Scientist: The target is a bacterial DUF5615 domain-containing protein, with this sequence: MKLLLDENLSDRIVSRIIDLYPDSKHVKTLGLINTDDTVIWNYAKTHGFIIVSKDSDFHQRSLLYGHPPKFIYLRVGNCPTSLIIQTLRDNRDTITQFEGRHTESLLILTSGKAAAQG

The starting binder is a nanobody, numbered sequentially along its chain: QVQLVETGGGLVQPGGSLRLSCTASGFTSNDYASNWVRQAPGKGLEWLSGITWNGGNTYYADSVKGRFTISRDNAKNTLYLQMNSLQPDDTAVYFCAKSREVRSGNVIIYGPGIWGQGTQVTVSS

Computed backbone of the complex, before any changes:
Amino acid sequence: MKLLLDENLSDRIVSRIIDLYPDSKHVKTLGLINTDDTVIWNYAKTHGFIIVSKDSDFHQRSLLYGHPPKFIYLRVGNCPTSLIIQTLRDNRDTITQFEGRHTESLLILTSGKAAAQG
Amino acid sequence: QVQLVETGGGLVQPGGSLRLSCTASGFTSNDYASNWVRQAPGKGLEWLSGITWNGGNTYYADSVKGRFTISRDNAKNTLYLQMNSLQPDDTAVYFCAKSREVRSGNVIIYGPGIWGQGTQVTVSS
Repeated sequence: MKLLLDENLSDRIVSRIIDLYPDSKHVKTLGLINTDDTVIWNYAKTHGFIIVSKDSDFHQRSLLYGHPPKFIYLRVGNCPTSLIIQTLRDNRDTITQFEGRHTESLLILTSGKAAAQG
Repeated sequence: QVQLVETGGGLVQPGGSLRLSCTASGFTSNDYASNWVRQAPGKGLEWLSGITWNGGNTYYADSVKGRFTISRDNAKNTLYLQMNSLQPDDTAVYFCAKSREVRSGNVIIYGPGIWGQGTQVTVSS
């Protein structure tokens, strides 16, 4: 399965997860920085990516349109990139199951502390 | 076998109020988040508001925040949208949608939406 990381995430993440998520990309590598979210959504749909982002716009799109593409919404608050990497690595089995189930279109990952702020 | 039926649409004057209802039937569990979505004439779908399966969190689009309130009554299997300060730009077909919500620790998963047929709201003098 391949992830498309949005520009609100560090592009350094890809090299730290590529062993678990081969063919994953960051929007910067695709020349899609500062690009309308509609373009990124349609790119992911066409090329079989799961979008990963902290952006609520993709959350709304997932609610409206379902999948494809599937969306992983990171509700982790203001946290270091290392925590985002660890979150994606720790949830590899969950994300694999999510990718395989046609009845699932949106996966939200929280940290234990982020849930307390609502 | 599952159905969502929206009611409460109609004609209302600018500045007026209206309450929409969405009655669910055929659902075998209560693990669904609920949403309101609208489609204005000649436009695409616009997400308006959502509520979690247990009612613990509500969410609103900026365009309706402060004017619309989502709520529900589990005993009646009914979702509500209270719409205040209505303006002509709120004219649309309004849909309710439900998505299965699964929670486990720090993970929340939603399925694709199950949609009602919609109810027309017209805001006009």

Colleague: The structures and binding outcomes here are all computed predictions, with no experimental measurements behind them.

Scientist: Would Y110L, in the binder's CDR3 loop, be a step backward?

Colleague: Yes, predicted binding worsens, so the starting design stays. The binder's Y110 makes backbone hydrogen bonds with target S105 and L106 and rests against target L106 and I108. Leucine keeps those bonds and the L106 contact but no longer reaches target I108. The smaller side chain probably covers less of this hydrophobic patch.

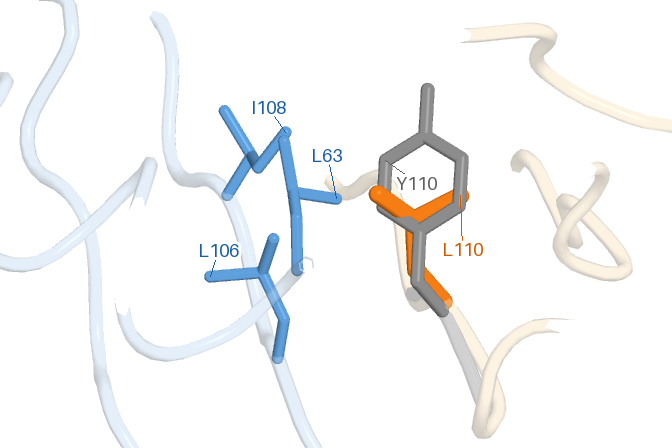
Binder change Y110L, with the old side chain gray, the new one orange, and target L63, L106 and I108 blue. Here and below, any dashes link polar atoms that lie close in one sampled model; the text goes by what most predictions agree on, which may be fewer bonds.

Scientist: How would you categorise Y110H with G111S: affinity-enhancing, affinity-reducing or affinity-neutral?

Colleague: Strongly affinity-reducing in the prediction, so neither is kept. Histidine preserves the backbone pairing and touches target L63 and L106, but loses target I108. Serine adds a hydrogen bond to the backbone of target T103, which glycine only grazes. A more polar ring may suit the hydrophobic patch poorly, or the loop may need glycine's flexibility; this trial cannot separate the two.

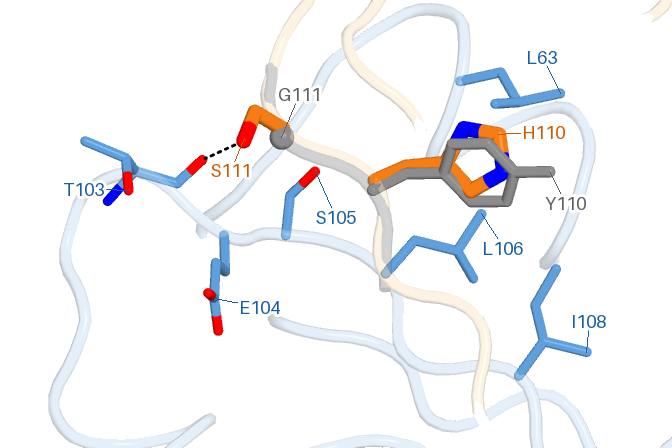
Binder changes Y110H and G111S, with target L63, T103, E104, S105, L106 and I108.

Scientist: Does binding get worse or better with Y110N?

Colleague: Much worse, the prediction says, and tyrosine stays. The variant has no reliably modelled position on the target, so there are no new contacts to compare. Asparagine is short and polar, and presumably cannot replace the ring against target L106 and I108.

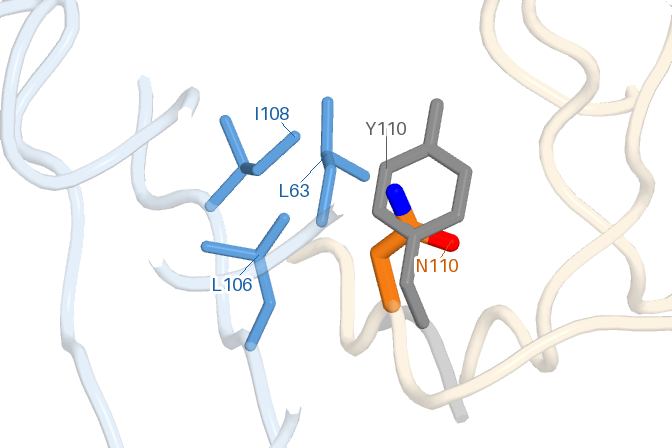
Binder change Y110N, with target L63, L106 and I108.

Scientist: Would changing the binder by I108Y and Y110F set it back?

Colleague: Yes, predicted binding falls sharply, and both are dropped. The binder's I108 normally pairs backbones with the target's own I108 and lies against it, but this variant cannot be placed with confidence. Tyrosine may be too bulky there, or the hydroxyl lost at binder position 110 may matter.

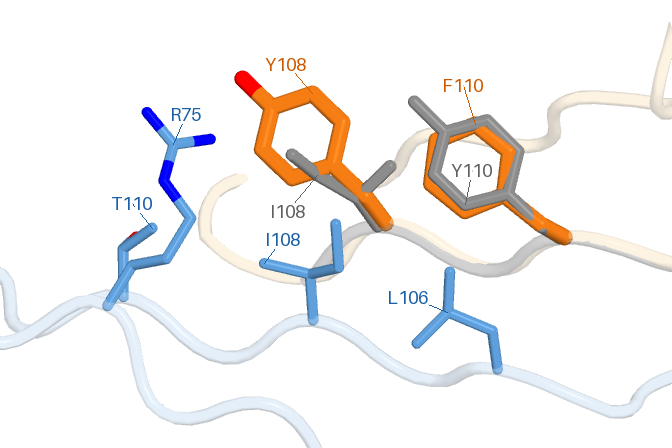
Binder changes I108Y and Y110F, with target R75, L106, I108 and T110.

Scientist: Is P112T, further along CDR3, affinity-enhancing, reducing or neutral?

Colleague: Affinity-enhancing, as modelled, and it becomes the best design so far. Proline only brushes target H67, T103 and S105. Threonine pairs its backbone with that of target T103 and also hydrogen-bonds to target S105. Proline has no backbone NH to donate, so replacing it plausibly lets CDR3 extend its pairing from the target's strand into the adjoining loop.

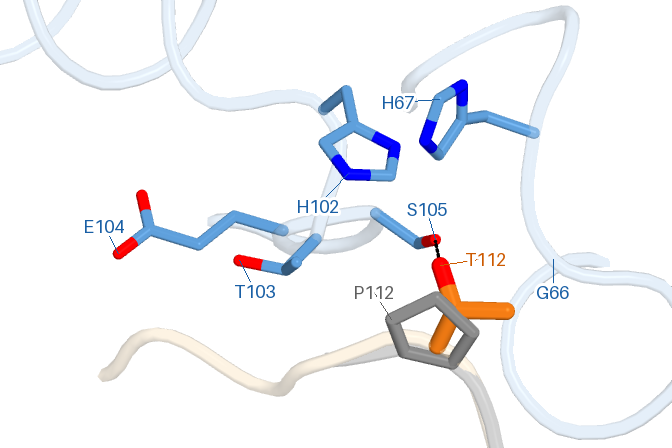
Binder change P112T, with target residues including H67, T103 and S105.

Scientist: Does that design bind worse or better with S99H and Y110L?

Colleague: Better, by prediction, and both join P112T in the best design so far. The binder's S99 has no stable contact, whereas histidine leans on target L63 and hydrogen-bonds to its backbone. Binder L110 again gives up target I108, while binder T112 trades its bond to target S105 for packing against T103. Since Y110L alone hurts the starting design, the histidine's reach to the helix is the likelier benefit, though it is not tried alone here.

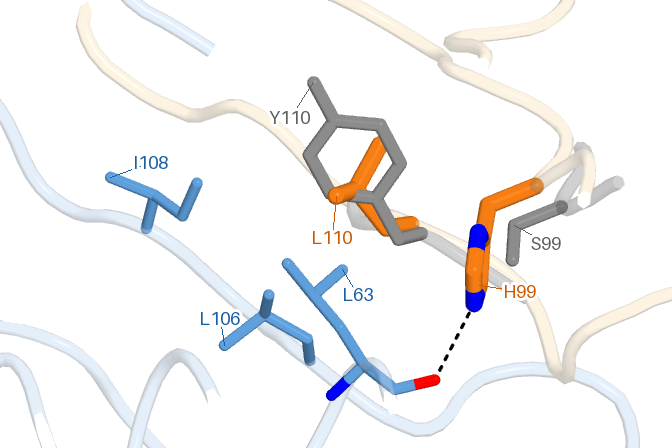
Binder changes S99H and Y110L, with target L63, L106 and I108.

Scientist: Would I109V with T112L be a step backward?

Colleague: No, more like standing still in predicted binding, so neither is adopted. Valine keeps isoleucine's contacts with target E104 and L107 and adds F98. Leucine retains threonine's contacts with target T103 and adds H67. Elsewhere the binder gains contacts with target T94 and S105 but loses Y65. The backbone bond at binder position 112 evidently does not require threonine.

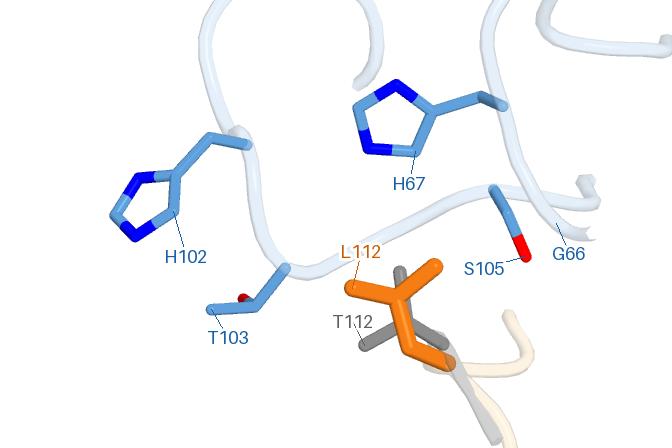
Binder change T112L, with target residues including H67, T103 and S105.

Scientist: Which category fits N35F in CDR1 with T52V in CDR2: enhancing, reducing or neutral?

Colleague: Reducing, with a large fall in computed affinity, so the pair is discarded. Phenylalanine presses against target L63, which asparagine only skims, and valine loses threonine's faint contact with target A116. These contacts do not explain so large a loss. The big ring might crowd neighbouring binder residues, but that is conjecture.

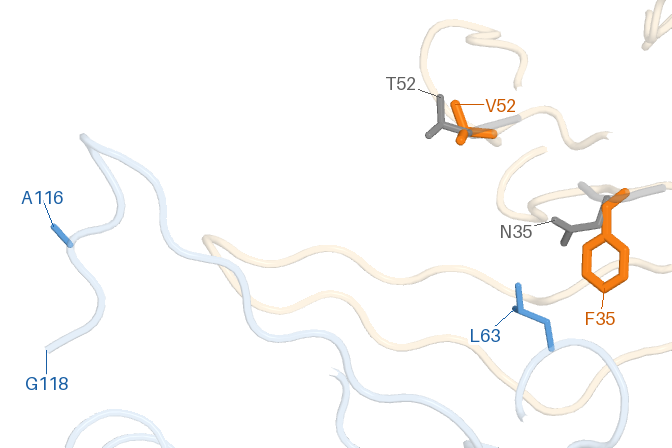
Binder changes N35F and T52V, with target L63, A116 and G118.

Scientist: Can you tell me whether binding gets worse or better with R103E and I108L in the binder?

Colleague: Worse, according to the prediction, and neither carries forward. Glutamate loses arginine's light touch on target A115 and A116, while leucine keeps both the backbone pairing and the packing with target I108. The charge reversal could matter, as could losing isoleucine's β-branching, which favours an extended backbone. The contacts do not settle it.

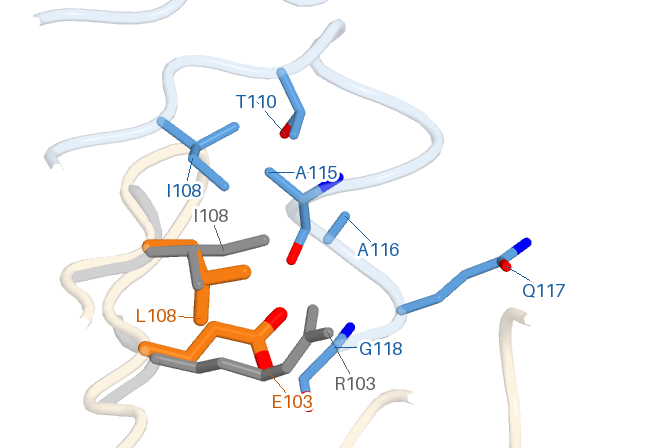
Binder changes R103E and I108L, with target residues including I108, T110, A115 and A116.

Scientist: Would H99G cost the binder ground?

Colleague: Yes, a great deal in the prediction, so histidine stays. Glycine has no side chain to rest on target L63 or reach its backbone, and no dependable bound arrangement emerges. That supports binder H99 as an anchor on the helix, although glycine may also loosen the base of CDR3.

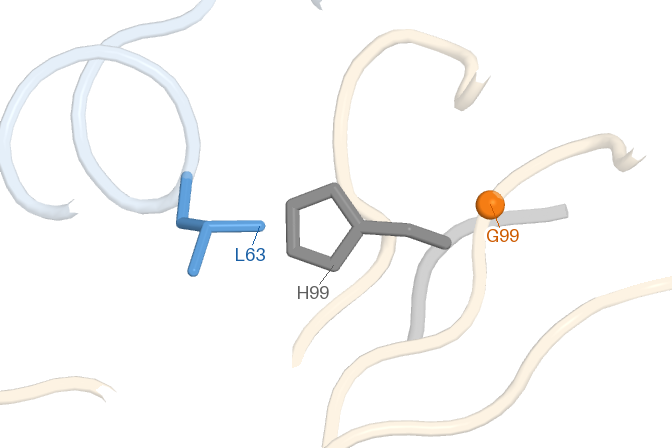
Binder change H99G, with target L63.

Scientist: How does N57D in CDR2 classify: enhancing, reducing or neutral?

Colleague: Affinity-neutral, as computed, and it is not kept. Neither asparagine nor aspartate holds a steady contact with the target in this design, which may be why the added charge is tolerated. Binder L45 loses its contact with target Y65 at no evident cost.

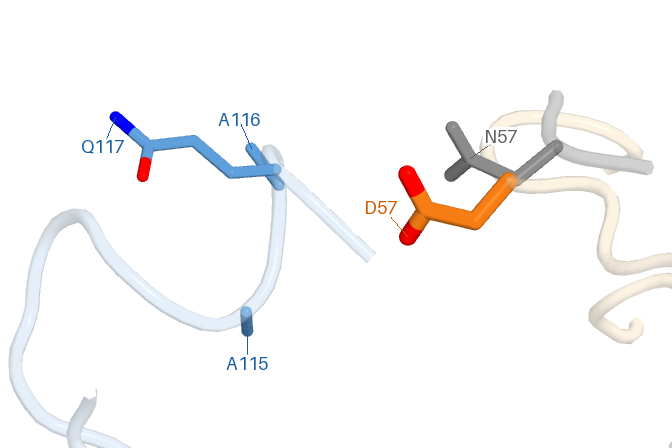
Binder change N57D, with target A115, A116 and Q117.

Scientist: Is binding worse or better with N106L and V107Y in CDR3?

Colleague: It is expected to be worse, so both are left behind. Leucine keeps asparagine's backbone bonds to target T110 and adds contact with A114. Valine sits against target L107 and L109, whereas tyrosine touches target T94 and L107. A compact side chain may fit that strand better, but either change could be responsible.

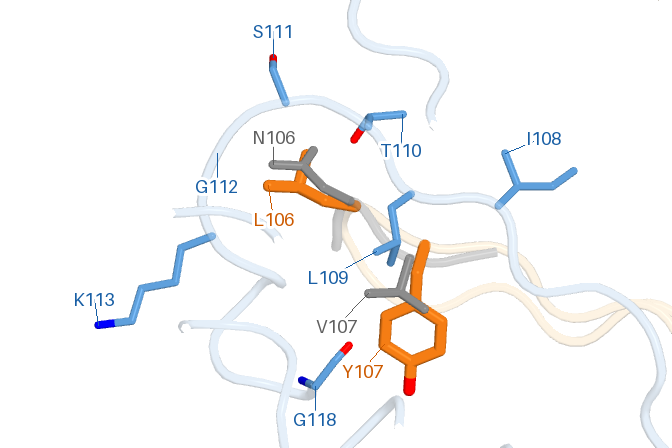
Binder changes N106L and V107Y, with target residues including I108, L109 and T110.

Scientist: Would the binder change I108T be a step backward?

Colleague: No, predicted binding holds about level, and isoleucine remains. Threonine keeps the backbone pairing and packing with target I108, and binder N106 gains a hydrogen bond to the backbone of target T110. Threonine is β-branched like isoleucine, while the leucine and tyrosine in the losing pairs are not. Shape may therefore count for more than hydrophobicity here.

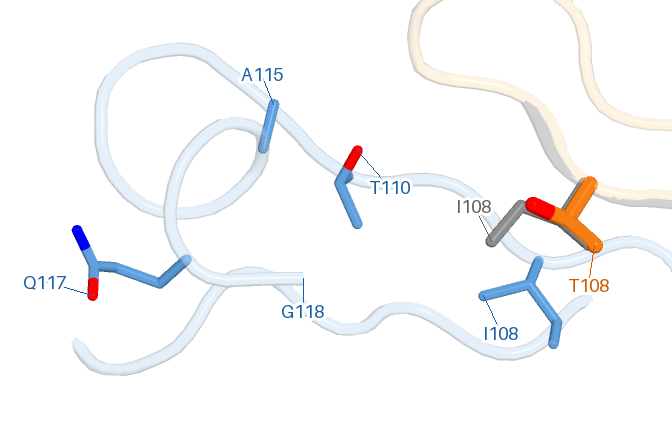
Binder change I108T, with target residues including I108, T110 and A115.

Scientist: Categorise G111L for me: does it enhance affinity, reduce it or leave it alone?

Colleague: It reduces modelled affinity, so glycine stays. Glycine lightly touches target T103, E104 and S105, while leucine lies against E104. The binder gains hydrogen bonds to target T103 and T110 and a contact with T94, yet its T112 stops packing against target T103. With G111S also part of a losing pair, I suspect this position needs glycine's small size or backbone freedom.

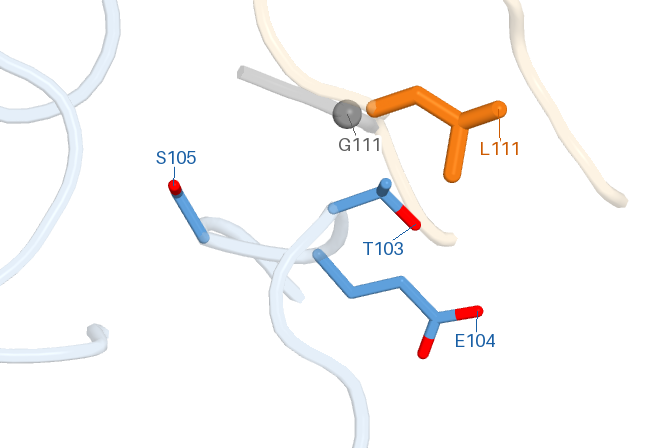
Binder change G111L, with target T103, E104 and S105.

Scientist: Does binding get worse or better with W53A in CDR2 and G113A in CDR3?

Colleague: Better, in the prediction, and both enter the best design so far. Neither position has a lasting target contact before or after, and binder H99 even loses its hydrogen bond to target L63, so the contacts offer no explanation. Removing a bulky tryptophan or stiffening CDR3 might help the loops settle, but neither change can be singled out.

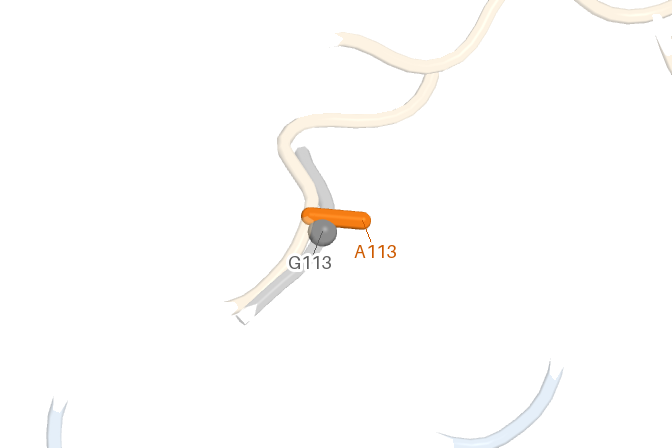
Binder change G113A, with no target residue near enough to be drawn.

Scientist: Would A33K in CDR1, together with T112S, be a setback?

Colleague: Yes, computed binding weakens, and the pair is dropped. Lysine just grazes target L63 and G118, where alanine has no stable contact. Serine keeps the backbone bond with target T103 but loses threonine's packing there. Regaining the bond to target L63 and a contact with T94 does not compensate. The cost could lie in the missing methyl group or in a charge near a hydrophobic surface.

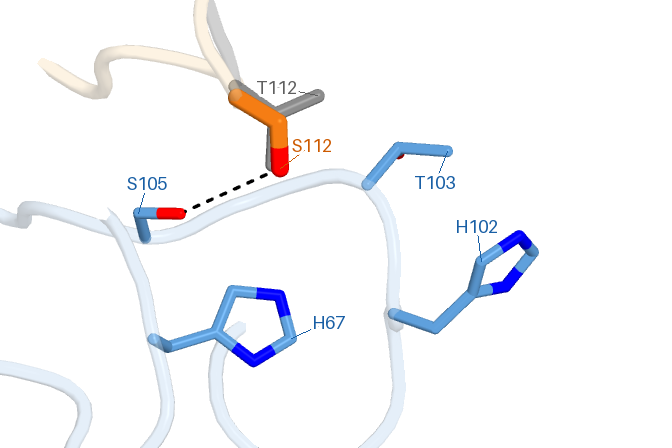
Binder change T112S, with target H67, H102, T103 and S105.

Scientist: Are T52S and N57D together enhancing, reducing or neutral?

Colleague: Neutral for predicted affinity, and neither is retained. In the best design so far, binder T52 brushes target A116, Q117 and G118, and binder N57 now rests on target A115. Those contacts disappear, as does the packing of binder Y59 against target Q117. This suggests that CDR2's hold on the target's tail contributes little.

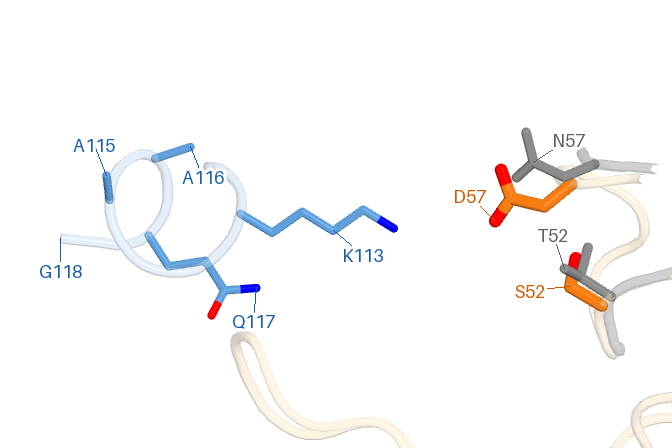
Binder changes T52S and N57D, with target K113, A115, A116, Q117 and G118.

Scientist: Does Y59I make binding worse or better?

Colleague: Most likely neither, going by the prediction, so tyrosine stays. Isoleucine still touches target Q117 but loses tyrosine's hydrogen bond to its backbone. That bond appears dispensable, perhaps because the end of the target chain is mobile and exposed to water.

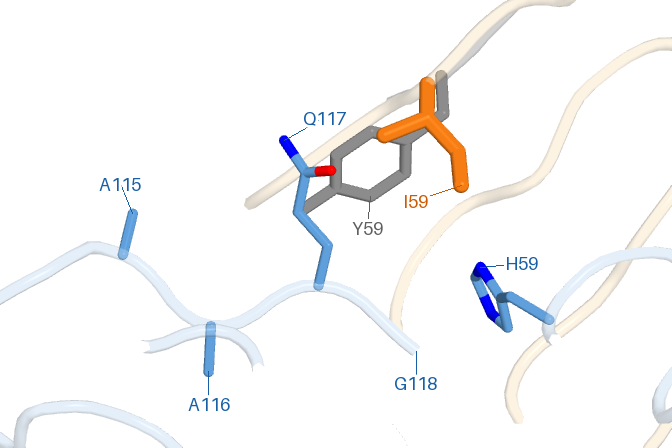
Binder change Y59I, with target residues including H59, A116 and Q117.

Scientist: Which design is best overall?

Colleague: The one carrying W53A, S99H, Y110L, P112T and G113A. It is predicted to bind far better than the start, with a confidently modelled interface. Its sequence is: QVQLVETGGGLVQPGGSLRLSCTASGFTSNDYASNWVRQAPGKGLEWLSGITANGGNTYYADSVKGRFTISRDNAKNTLYLQMNSLQPDDTAVYFCAKHREVRSGNVIILGTAIWGQGTQVTVSS

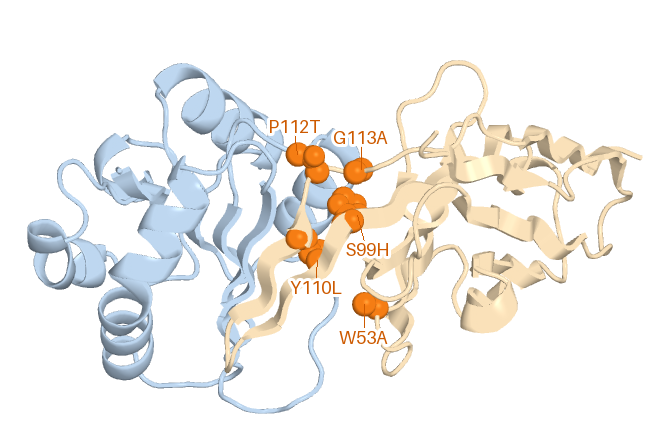
The whole final complex, with the target pale blue, the binder pale orange, and side chains that differ from the start as orange spheres.

Scientist: What does this target want from a binder?

Colleague: The predictions favour a CDR3 that lies alongside the target's strand, with binder positions 106, 108, 110 and 112 making backbone bonds along the stretch from target T110 to T103. Binder position 108 seems to suit a β-branched residue, isoleucine or threonine, between the compact hydrophobic V107 and I109 that touch target L107. Binder position 110 wants a sizeable, largely hydrophobic side chain against target L106; tyrosine beats leucine in the direct comparison, although the best design carries leucine. Glycine is favoured at binder position 111, and a residue with a backbone NH, such as threonine, at 112.

On the target's helix, the favoured design sets binder H99 against target L63, while its framework residues V37, L45, W47 and W115, which no trial alters, cover target L64. Contacts between CDR2 and the target's tail look more forgiving, and alanines at binder positions 53 and 113 are favoured as a pair.

In the binder, the predictions argue against glycine at 99, a small polar residue at 110, bulk at 111 and proline at 112. Large aromatics at 35, 107 and 108 also look risky, though that evidence comes only from paired changes.